Q: Here is the target, a DUF4489 domain-containing protein from Alkalibaculum sporogenes: MKGGKNLISVPKTNNYSNKSYKFALKCGENSRVIIPAGPVGTTVTAAALTINLSNYVNPCIKLDYITQIIGLGFAGTLNFQIFRTCNNQGPIPISPEFTYEVTVPQLITSDFSFFTCDCDLCLNDCCTYIVVITIGGGGFVGNVGAFSSKLIATIVDSPKPQCQ

And here is the starting design, a 77-residue minibinder: GEVEKLEKIKKKLRKFAEIYVKDDNITEKEFREFARSLGVKSEEDLRLLHDPFEYLKFSGEVTDSDIEVIAKYLLKN

This is the structural model for those sequences.
């Protein structure tokens, strides 16, 4: 009478916590921009990356930005900052300013990078992260651009909800 | 002298830059041949020459001041 194998009798258990972390990597496309000559405070967007936060329970997001700065006779101050814009909120700064400064007009070909974390999010919207470059004080001469810009998000999604 | 060398380099750079900005068909091999004609031998110096040309191509404009900046860099090499 006993001839079959019962593959479906494997016991199910749910006595373990669901404390596993989920990871996602979102890569922005390469972008490039020439920073227009203008007064102090002139801005330009260097990179953007959109994330649908409704896909996550409790995300903490590490944002990495890298670019190649190319300057022709450039001297000046460039302040980089990451902002978050969501449907009804923003833009909100989510990083400090990162400064690139050249005091003597020269030929520039430099890699420039930084990162920040955007955690403790109580959002379920599509949000766009943007890197904004602002012309700082102290003069601006020559030509400069941010080439091959890339913004990358590493998302760590923990199982415990944070929002009430 | 040194002024004559600089002006010779500027003429070569301007001629090639005007072609490079307008012609999407310039290959990496053609750019390397141009760089060699200027005496550029290392990969680092090739990048330092290529990046300004990528800037010029994206901007669409070749100015005398841009050419002078590049030429002075090459002369200091």
């Amino acid at each position: 009478m006993k001839g079959g194998k019962n593959l479906i009798s494997v016991p199910k258990t749910n006595n373990y916590s669901n404390k596993s972390y989920k990871f996602a990597l979102k890569c922005g496309e390469n972008s490039r921009v020439i920073i227009p000559a203008g007064p102090v405070g002139t801005t330009v967007t260097a990179a953007a990356l959109t994330i649908n936060l409704s896909n996550y329970v409790n995300p903490c997001i590490k944002l990495d930005y890298i670019t190649q700065i190319i300057g022709l006779g450039f001297a000046g101050t460039l302040n980089f900052q990451i902002f978050r814009t969501c449907n009804n909120q923003g833009p909100i700064p989510i990083s400090p300013e990162f400064t690139y400064e050249v005091t003597v007009p020269q030929l520039i070909t430099s890699d420039f990078s930084f990162f920040t974390c955007d955690c403790d999010l109580c959002l379920n919207d599509c949000c766009t992260y943007i890197v904004v470059i602002t012309i700082g004080g102290g003069g601006f001469v020559g030509n400069v651009g941010a080439f091959s810009s890339k913004l990358i998000a590493t998302i760590v999604d923990s199982p415990k909800p944070q929002c009430q | 002298g040194e002024v004559e060398k600089l002006e010779k380099i500027k003429k070569k750079l301007r001629k090639f830059a005007e072609i490079y900005v307008k012609d999407d068909n310039i290959t990496e091999k053609e750019f390397r041949e141009f760089a060699r004609s200027l005496g550029v031998k290392s990969e680092e110096d090739l990048r330092l020459l290529h990046d300004p040309f990528e800037y010029l191509k994206f901007s669409g404009e070749v100015t005398d001041s841009d050419i002078e900046v590049i030429a002075k860099y090459l002369l200091k090499n």

Where do they meet?

A: The binder's third and fourth helices lie across the target's strands. Binder Tyr55 and Phe58 cover a largely hydrophobic patch including target Ile34, Ile70, Leu72 and Phe147, while target Gln68, Thr109 and Asn143 offer hydrogen bonds. All structures and binding effects here are computed, not measured, and may be mistaken. Each variant is built on and compared with the template, the best design so far.

Q: Binder Arg47 forms a salt bridge with target Asp111, Pro52 touches target Leu72 and Leu107, and Asp66 meets Leu72 and hydrogen-bonds to Asn143. Would Arg47Lys/Pro52Phe/Asp66Trp hurt the binder's grip?

A: Yes, predicted binding is far weaker, with no reliable placement on the target. Two bulky new rings may crowd target Leu72.

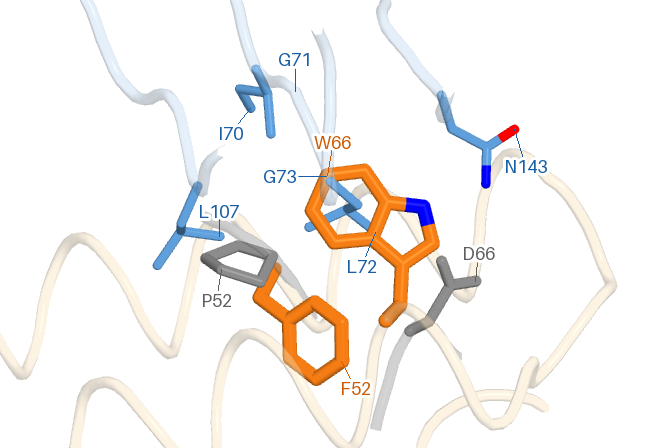
Binder Asp66Trp and Pro52Phe overlaid on the earlier pose near target Leu72, Leu107 and Asn143, with old side chains gray, new ones orange and target residues blue. Throughout, dashed lines are the polar contacts of just the one model drawn; only those that persist from model to model count as bonds in the text.

Q: Binder Leu48 rests on target Thr109, Pro52 on the two leucines, and Glu54 grazes target Arg32 and Phe147. What is your best estimate for Leu48Phe/Pro52Lys/Glu54Arg?

A: It weakens binding greatly, by this estimate. No clear binding mode emerges, perhaps because Lys52 brings a charge against hydrophobic side chains.

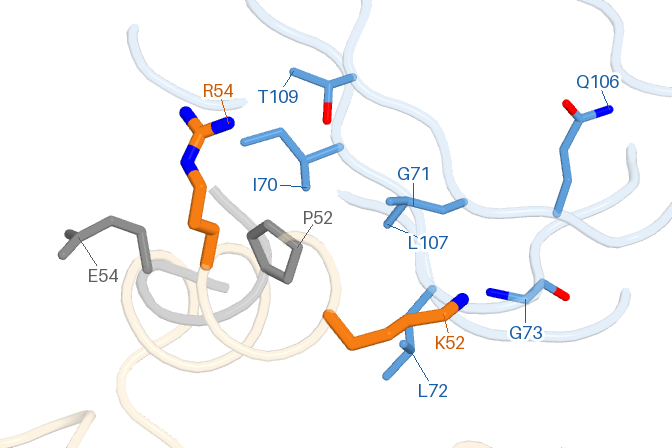
Binder Pro52Lys and Glu54Arg, with target Ile70, Leu72, Leu107 and Thr109.

Q: Binder Tyr55 contacts target Ile34, Ile70, Leu72, Asn143, Val144 and Phe147, while Ser59 brushes Ile34. Claim: Tyr55Ile/Ser59Met beats the template. Agree or disagree?

A: Disagree; it is predicted to bind far worse. Its position is uncertain, and isoleucine probably cannot span the surface the ring covers.

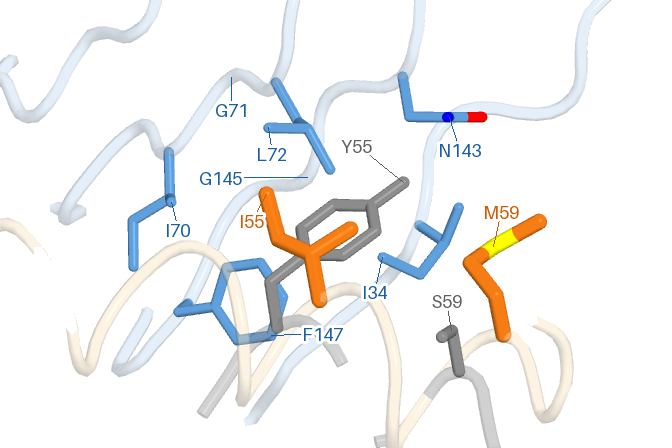
Binder Tyr55Ile/Ser59Met, with target Ile34, Ile70, Leu72 and Phe147.

Q: Does Leu48Ser/Asp66Trp damage the interface, given Leu48's contact with target Thr109 and Asp66's with Leu72 and Asn143?

A: Yes, modelled binding suffers badly, and no dependable pose remains. Tryptophan at 66 is again a suspect, though it is not tested alone.

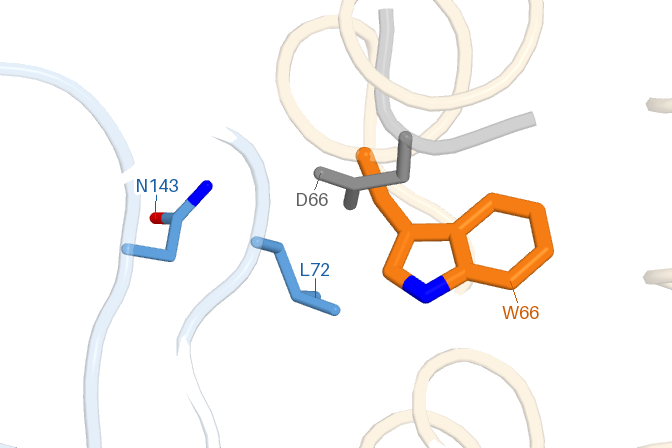
Binder Asp66Trp beside target Leu72 and Asn143.

Q: Binder Asp51 hydrogen-bonds to target Gln68 and Thr109, Phe58 covers target Arg32, Val33, Ile34 and Phe147, and Tyr73 meets Leu107. Would Asp51Asn/Phe58Glu/Tyr73Leu loosen the grip?

A: Yes, severely, according to the prediction, which cannot place the binder with confidence. Trading a ring for a carboxylate on a mostly nonpolar patch is a plausible cause.

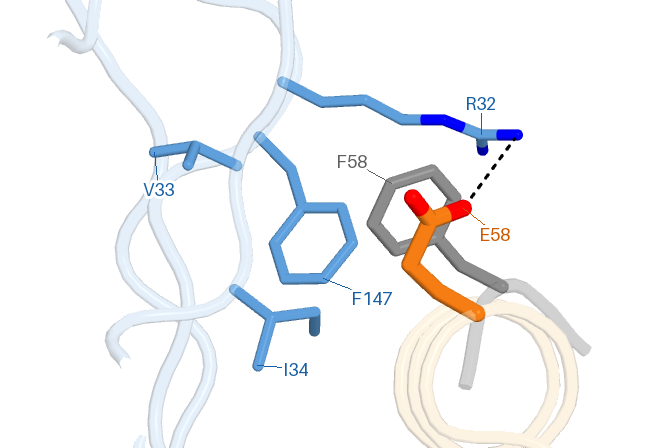
Binder Phe58Glu, with target Arg32, Val33, Ile34 and Phe147.

Q: Pro52Val/Phe58His alters the binder's contacts with the target's leucine pair and that same patch. Does it strengthen, weaken or preserve binding?

A: Weakens it sharply, by this estimate, leaving the pose unresolved. Histidine may be too polar, or branched valine may fit poorly.

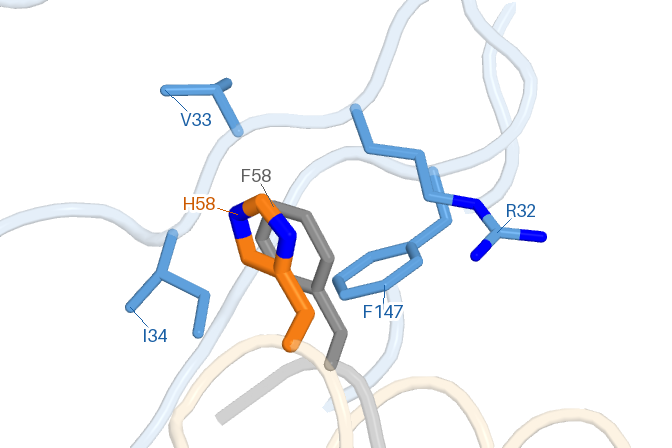
Binder Phe58His, with target Arg32, Val33, Ile34 and Phe147.

Q: Glu54Ile/Tyr55Phe/Asp66Glu changes the binder's light touch on target Arg32 and Phe147, its central ring, and its partner for Asn143. Suppose I claim it binds better?

A: I disagree; it is predicted to be about equal, so the template stays. Ile54 gains packing against target Ile70 and Phe147, Phe55 keeps the ring's contacts, and Glu66 keeps the hydrogen bond. Binder Arg47 loses its salt bridge and Asp51 its bond to target Gln68, possibly offsetting the gain.

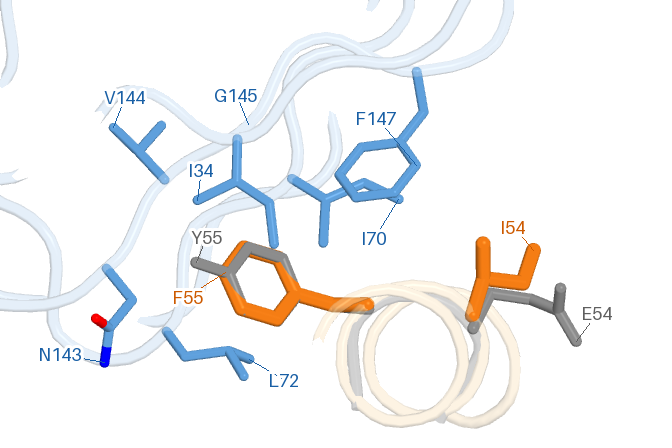
Binder Tyr55Phe and Glu54Ile, with target Ile34, Ile70, Leu72 and Phe147.

Q: Binder Leu48 touches target Thr109, and Val69 touches target Leu107. Can you tell me whether Leu48Lys/Val69Ala damages the interface?

A: No, predicted binding benefits, and this becomes the template. Lys48 still lies against Thr109, while Ala69 meets target Leu72 instead. A smaller side chain may let the fourth helix settle better, but either edit could be responsible.

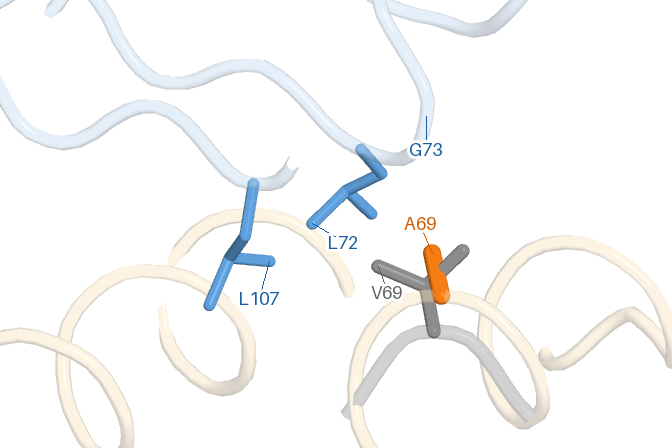
Binder Val69Ala, with target Leu72, Gly73 and Leu107.

Q: Would Tyr55His/Phe58Val, replacing both binder rings over target Ile34 and Phe147, hurt the grip?

A: Yes, binding is expected to be far weaker. No convincing complex forms, probably because too much hydrophobic coverage disappears.

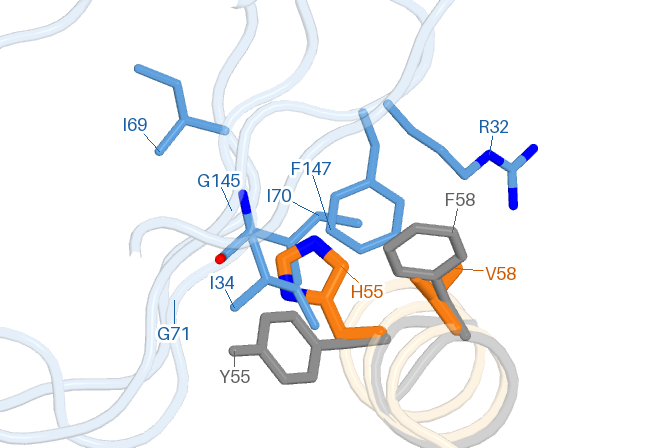
Binder Tyr55His/Phe58Val overlaid on the earlier pose, with target Arg32, Ile34, Ile70 and Phe147.

Q: Binder Phe58 covers target Arg32 through Ile34 and Phe147, and Asp66 bonds to Asn143. Your estimate for Phe58Trp/Asp66Arg?

A: Much weaker binding, as computed. Trp58 loses target Val33, while Arg66 keeps Leu72 and the bond to Asn143. These modest contact changes do not explain so large a drop.

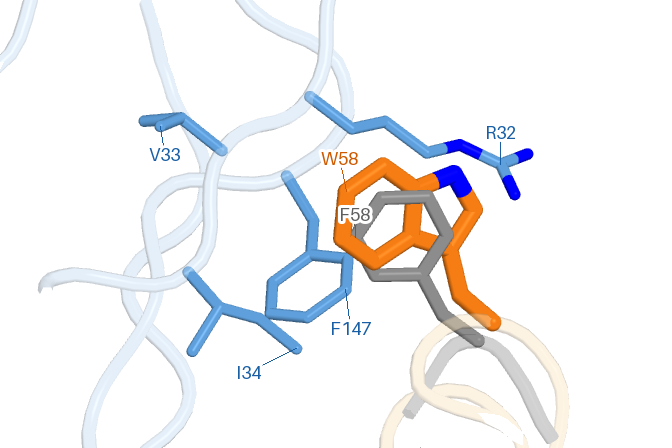
Binder Phe58Trp, with target Arg32, Val33, Ile34 and Phe147.

Q: Binder Pro52 sits against target Leu72 and Leu107, and Ser59 skims Ile34. Claim: Pro52Ala/Ser59Ala is a better binder. Agree?

A: Agree, it is predicted to bind better, and both edits join the template. The alanines only graze those same partners, so added contact is not the explanation. Alanine favors helices and may steady the third helix, which carries both central rings.

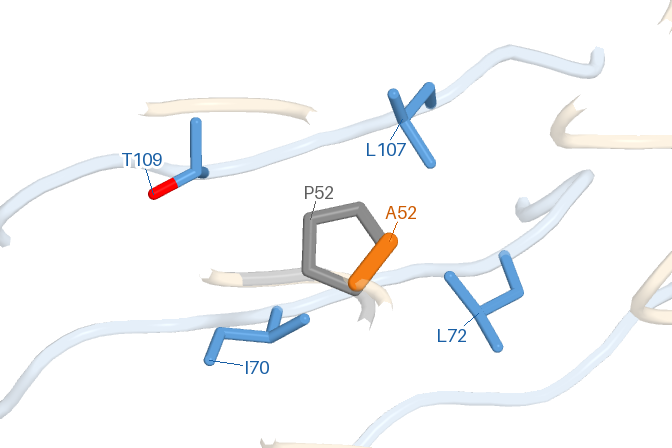
Binder Pro52Ala, with target Ile70, Leu72, Leu107 and Thr109.

Q: Binder Glu54 now just brushes target Phe147, while Phe58 holds its usual patch. Does Glu54Trp/Phe58Leu harm the interface?

A: Yes, modelled binding suffers. Trp54 hardly reaches target Gln68 and Ile70. Leu58 keeps Phe147 and makes a backbone hydrogen bond with Arg32, but gives up Val33 and Ile34. Binder Ser65 gains a bond to target Asn143, while binder Lys48 and Asp51 lose contacts. The new bonds apparently cannot repay the lost packing.

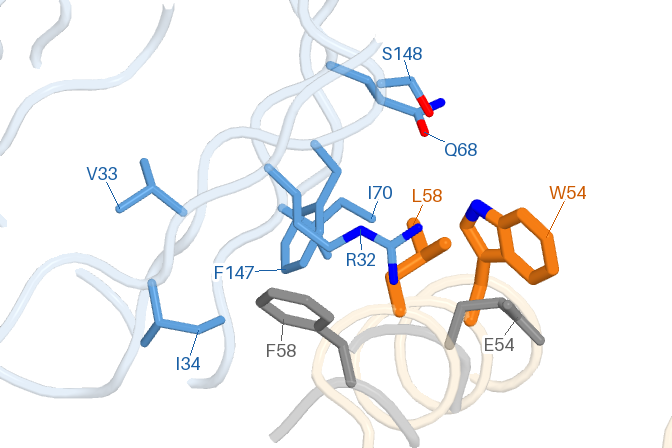
Binder Glu54Trp/Phe58Leu, with target Arg32, Ile34, Gln68, Ile70 and Phe147.

Q: Binder Asp51 bonds to target Gln68 and Thr109 and touches Ile70, Leu56 meets target Leu72, and Tyr73 meets Leu107. Would Asp51Lys/Leu56Met/Tyr73His hurt the grip?

A: No, it is predicted to improve it, and this becomes the template. Lys51 bonds to Gln68 and lies along Gln68 and Ile70, Met56 only skims Leu72, and His73 keeps Leu107. Binder Lys48 and Ala69 ease away from the target. Lysine's long carbon chain and charged tip may suit this mixed surface, though its share is not isolated.

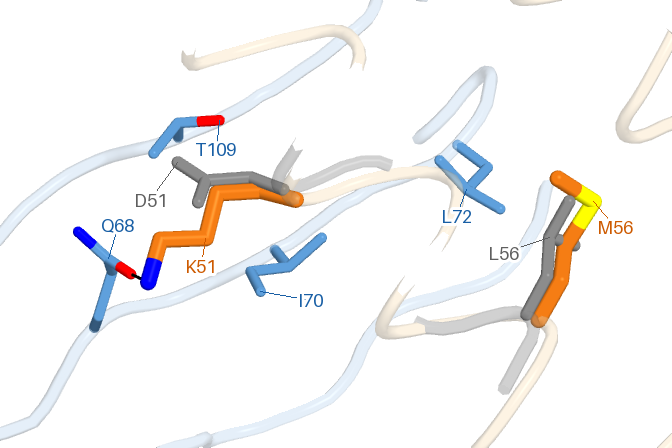
Binder Asp51Lys and Leu56Met, with target Gln68, Ile70, Leu72 and Thr109.

Q: With binder Lys51 on target Gln68 and Ile70, and Ala59 grazing Ile34, what do you estimate for the reversion Lys51Asp/Ala59Ser?

A: It preserves binding, by this estimate, and the template stays. Asp51 touches Ile70 and bonds to target Thr109, Ser59 still grazes Ile34, and binder Phe58 loses target Val33. So neither Lys51 nor Ala59 appears essential.

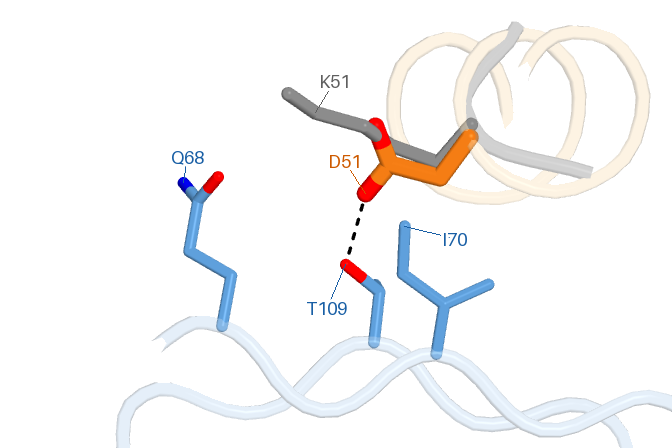
Binder Lys51Asp, with target Gln68, Ile70 and Thr109.

Q: Binder Lys48 lightly touches target Leu107 and Thr109, Lys51 bonds to Gln68, and Ala52 brushes the leucine pair. Claim: Lys48Thr/Lys51Trp/Ala52Trp binds better. Agree or disagree?

A: Disagree; computed binding is far worse, with no trustworthy pose. Adjacent tryptophans may keep the helix from lying against the strands.

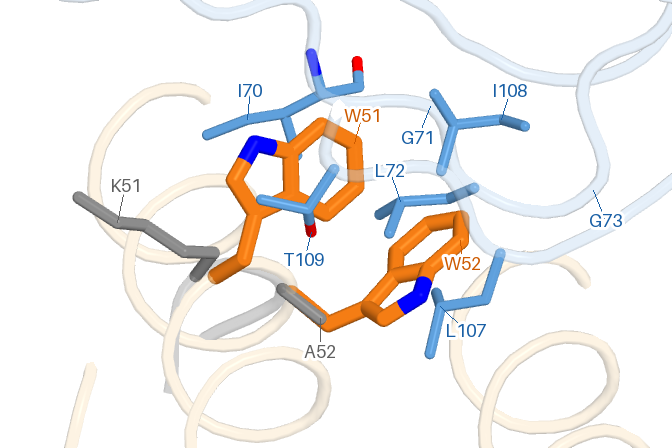
Binder Lys51Trp and Ala52Trp overlaid on the earlier pose, with target Ile70, Leu72, Leu107 and Thr109.

Q: Binder Ser42 sits in a loop without lasting target contact, Asp66 bonds to target Asn143, and His73 touches Leu107. Does Ser42Thr/Asp66Met/His73Tyr damage the interface?

A: No, predicted binding holds, and the template is unchanged. Thr42 stays uninvolved, Tyr73 keeps Leu107, and Met66 rests against target Leu72 and Asn143 without the hydrogen bond. Binder Lys48 and Ala69 regain packing, which may compensate.

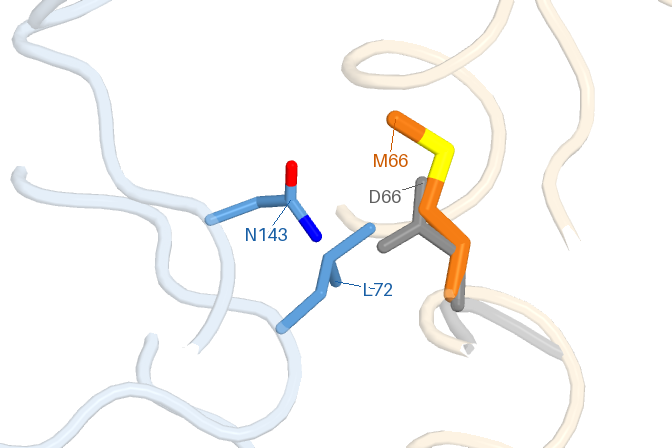
Binder Asp66Met beside target Leu72 and Asn143.

Q: Binder Lys51 lies along target Gln68 and Ile70, and Ala69 skims target Leu72 and Gly73. Would Lys51Asp/Ala69Thr weaken the grip?

A: Yes, the predicted loss is large. Asp51 bonds to Gln68 and touches Ile70 and Thr109, Thr69 meets Leu72 and Leu107, and binder Lys48 regains Thr109, so the contacts offer no clear cause. Since Asp51 is tolerated alongside Ser59, suspicion falls on threonine, a branched, polar residue set against leucines.

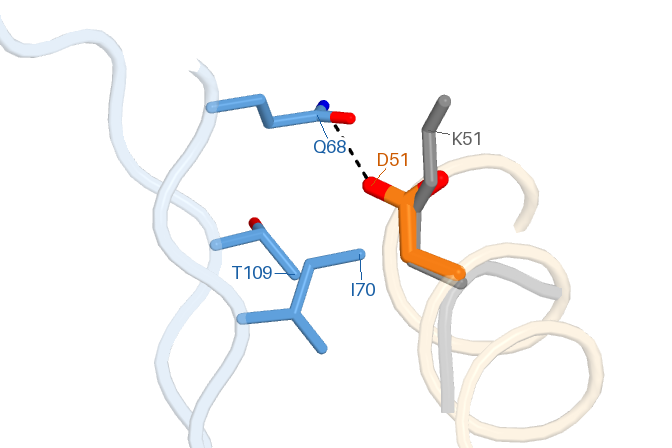
Binder Lys51Asp beside target Gln68, Ile70 and Thr109.

Q: Which design comes out best overall?

A: The one carrying Leu48Lys/Asp51Lys/Pro52Ala/Leu56Met/Ser59Ala/Val69Ala/Tyr73His. It is predicted to bind far better than the start, with a confidently modelled interface. Its sequence is: GEVEKLEKIKKKLRKFAEIYVKDDNITEKEFREFARSLGVKSEEDLRKLHKAFEYMKFAGEVTDSDIEAIAKHLLKN

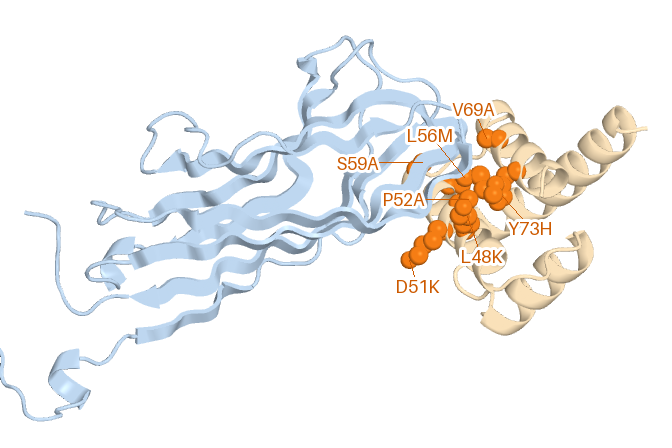
The whole final complex, with the target pale blue, the binder pale orange and side chains that differ from the start as orange spheres.

Q: What does this target want from a binder?

A: The predictions favor two aromatic anchors. Binder Tyr55 spans the patch around target Ile70 and Leu72 and, in the final design, hydrogen-bonds to the backbone of target Val144, though phenylalanine also appears tolerated. Binder Phe58 covers target Arg32, Val33, Ile34 and Phe147, and every variant replacing it fares worse.

The surrounding binder positions seem more forgiving: lysine or aspartate at 51 by target Gln68, aspartate, glutamate or methionine at 66 by target Asn143, and histidine or tyrosine at 73 on target Leu107. Small alanines are favored at 52 and 69, facing the target's leucines.

Because the edits come in groups, the cautions are inferences, but the predictions argue against larger residues at binder position 52, isoleucine or histidine at 55, tryptophan or arginine at 66, and threonine at 69.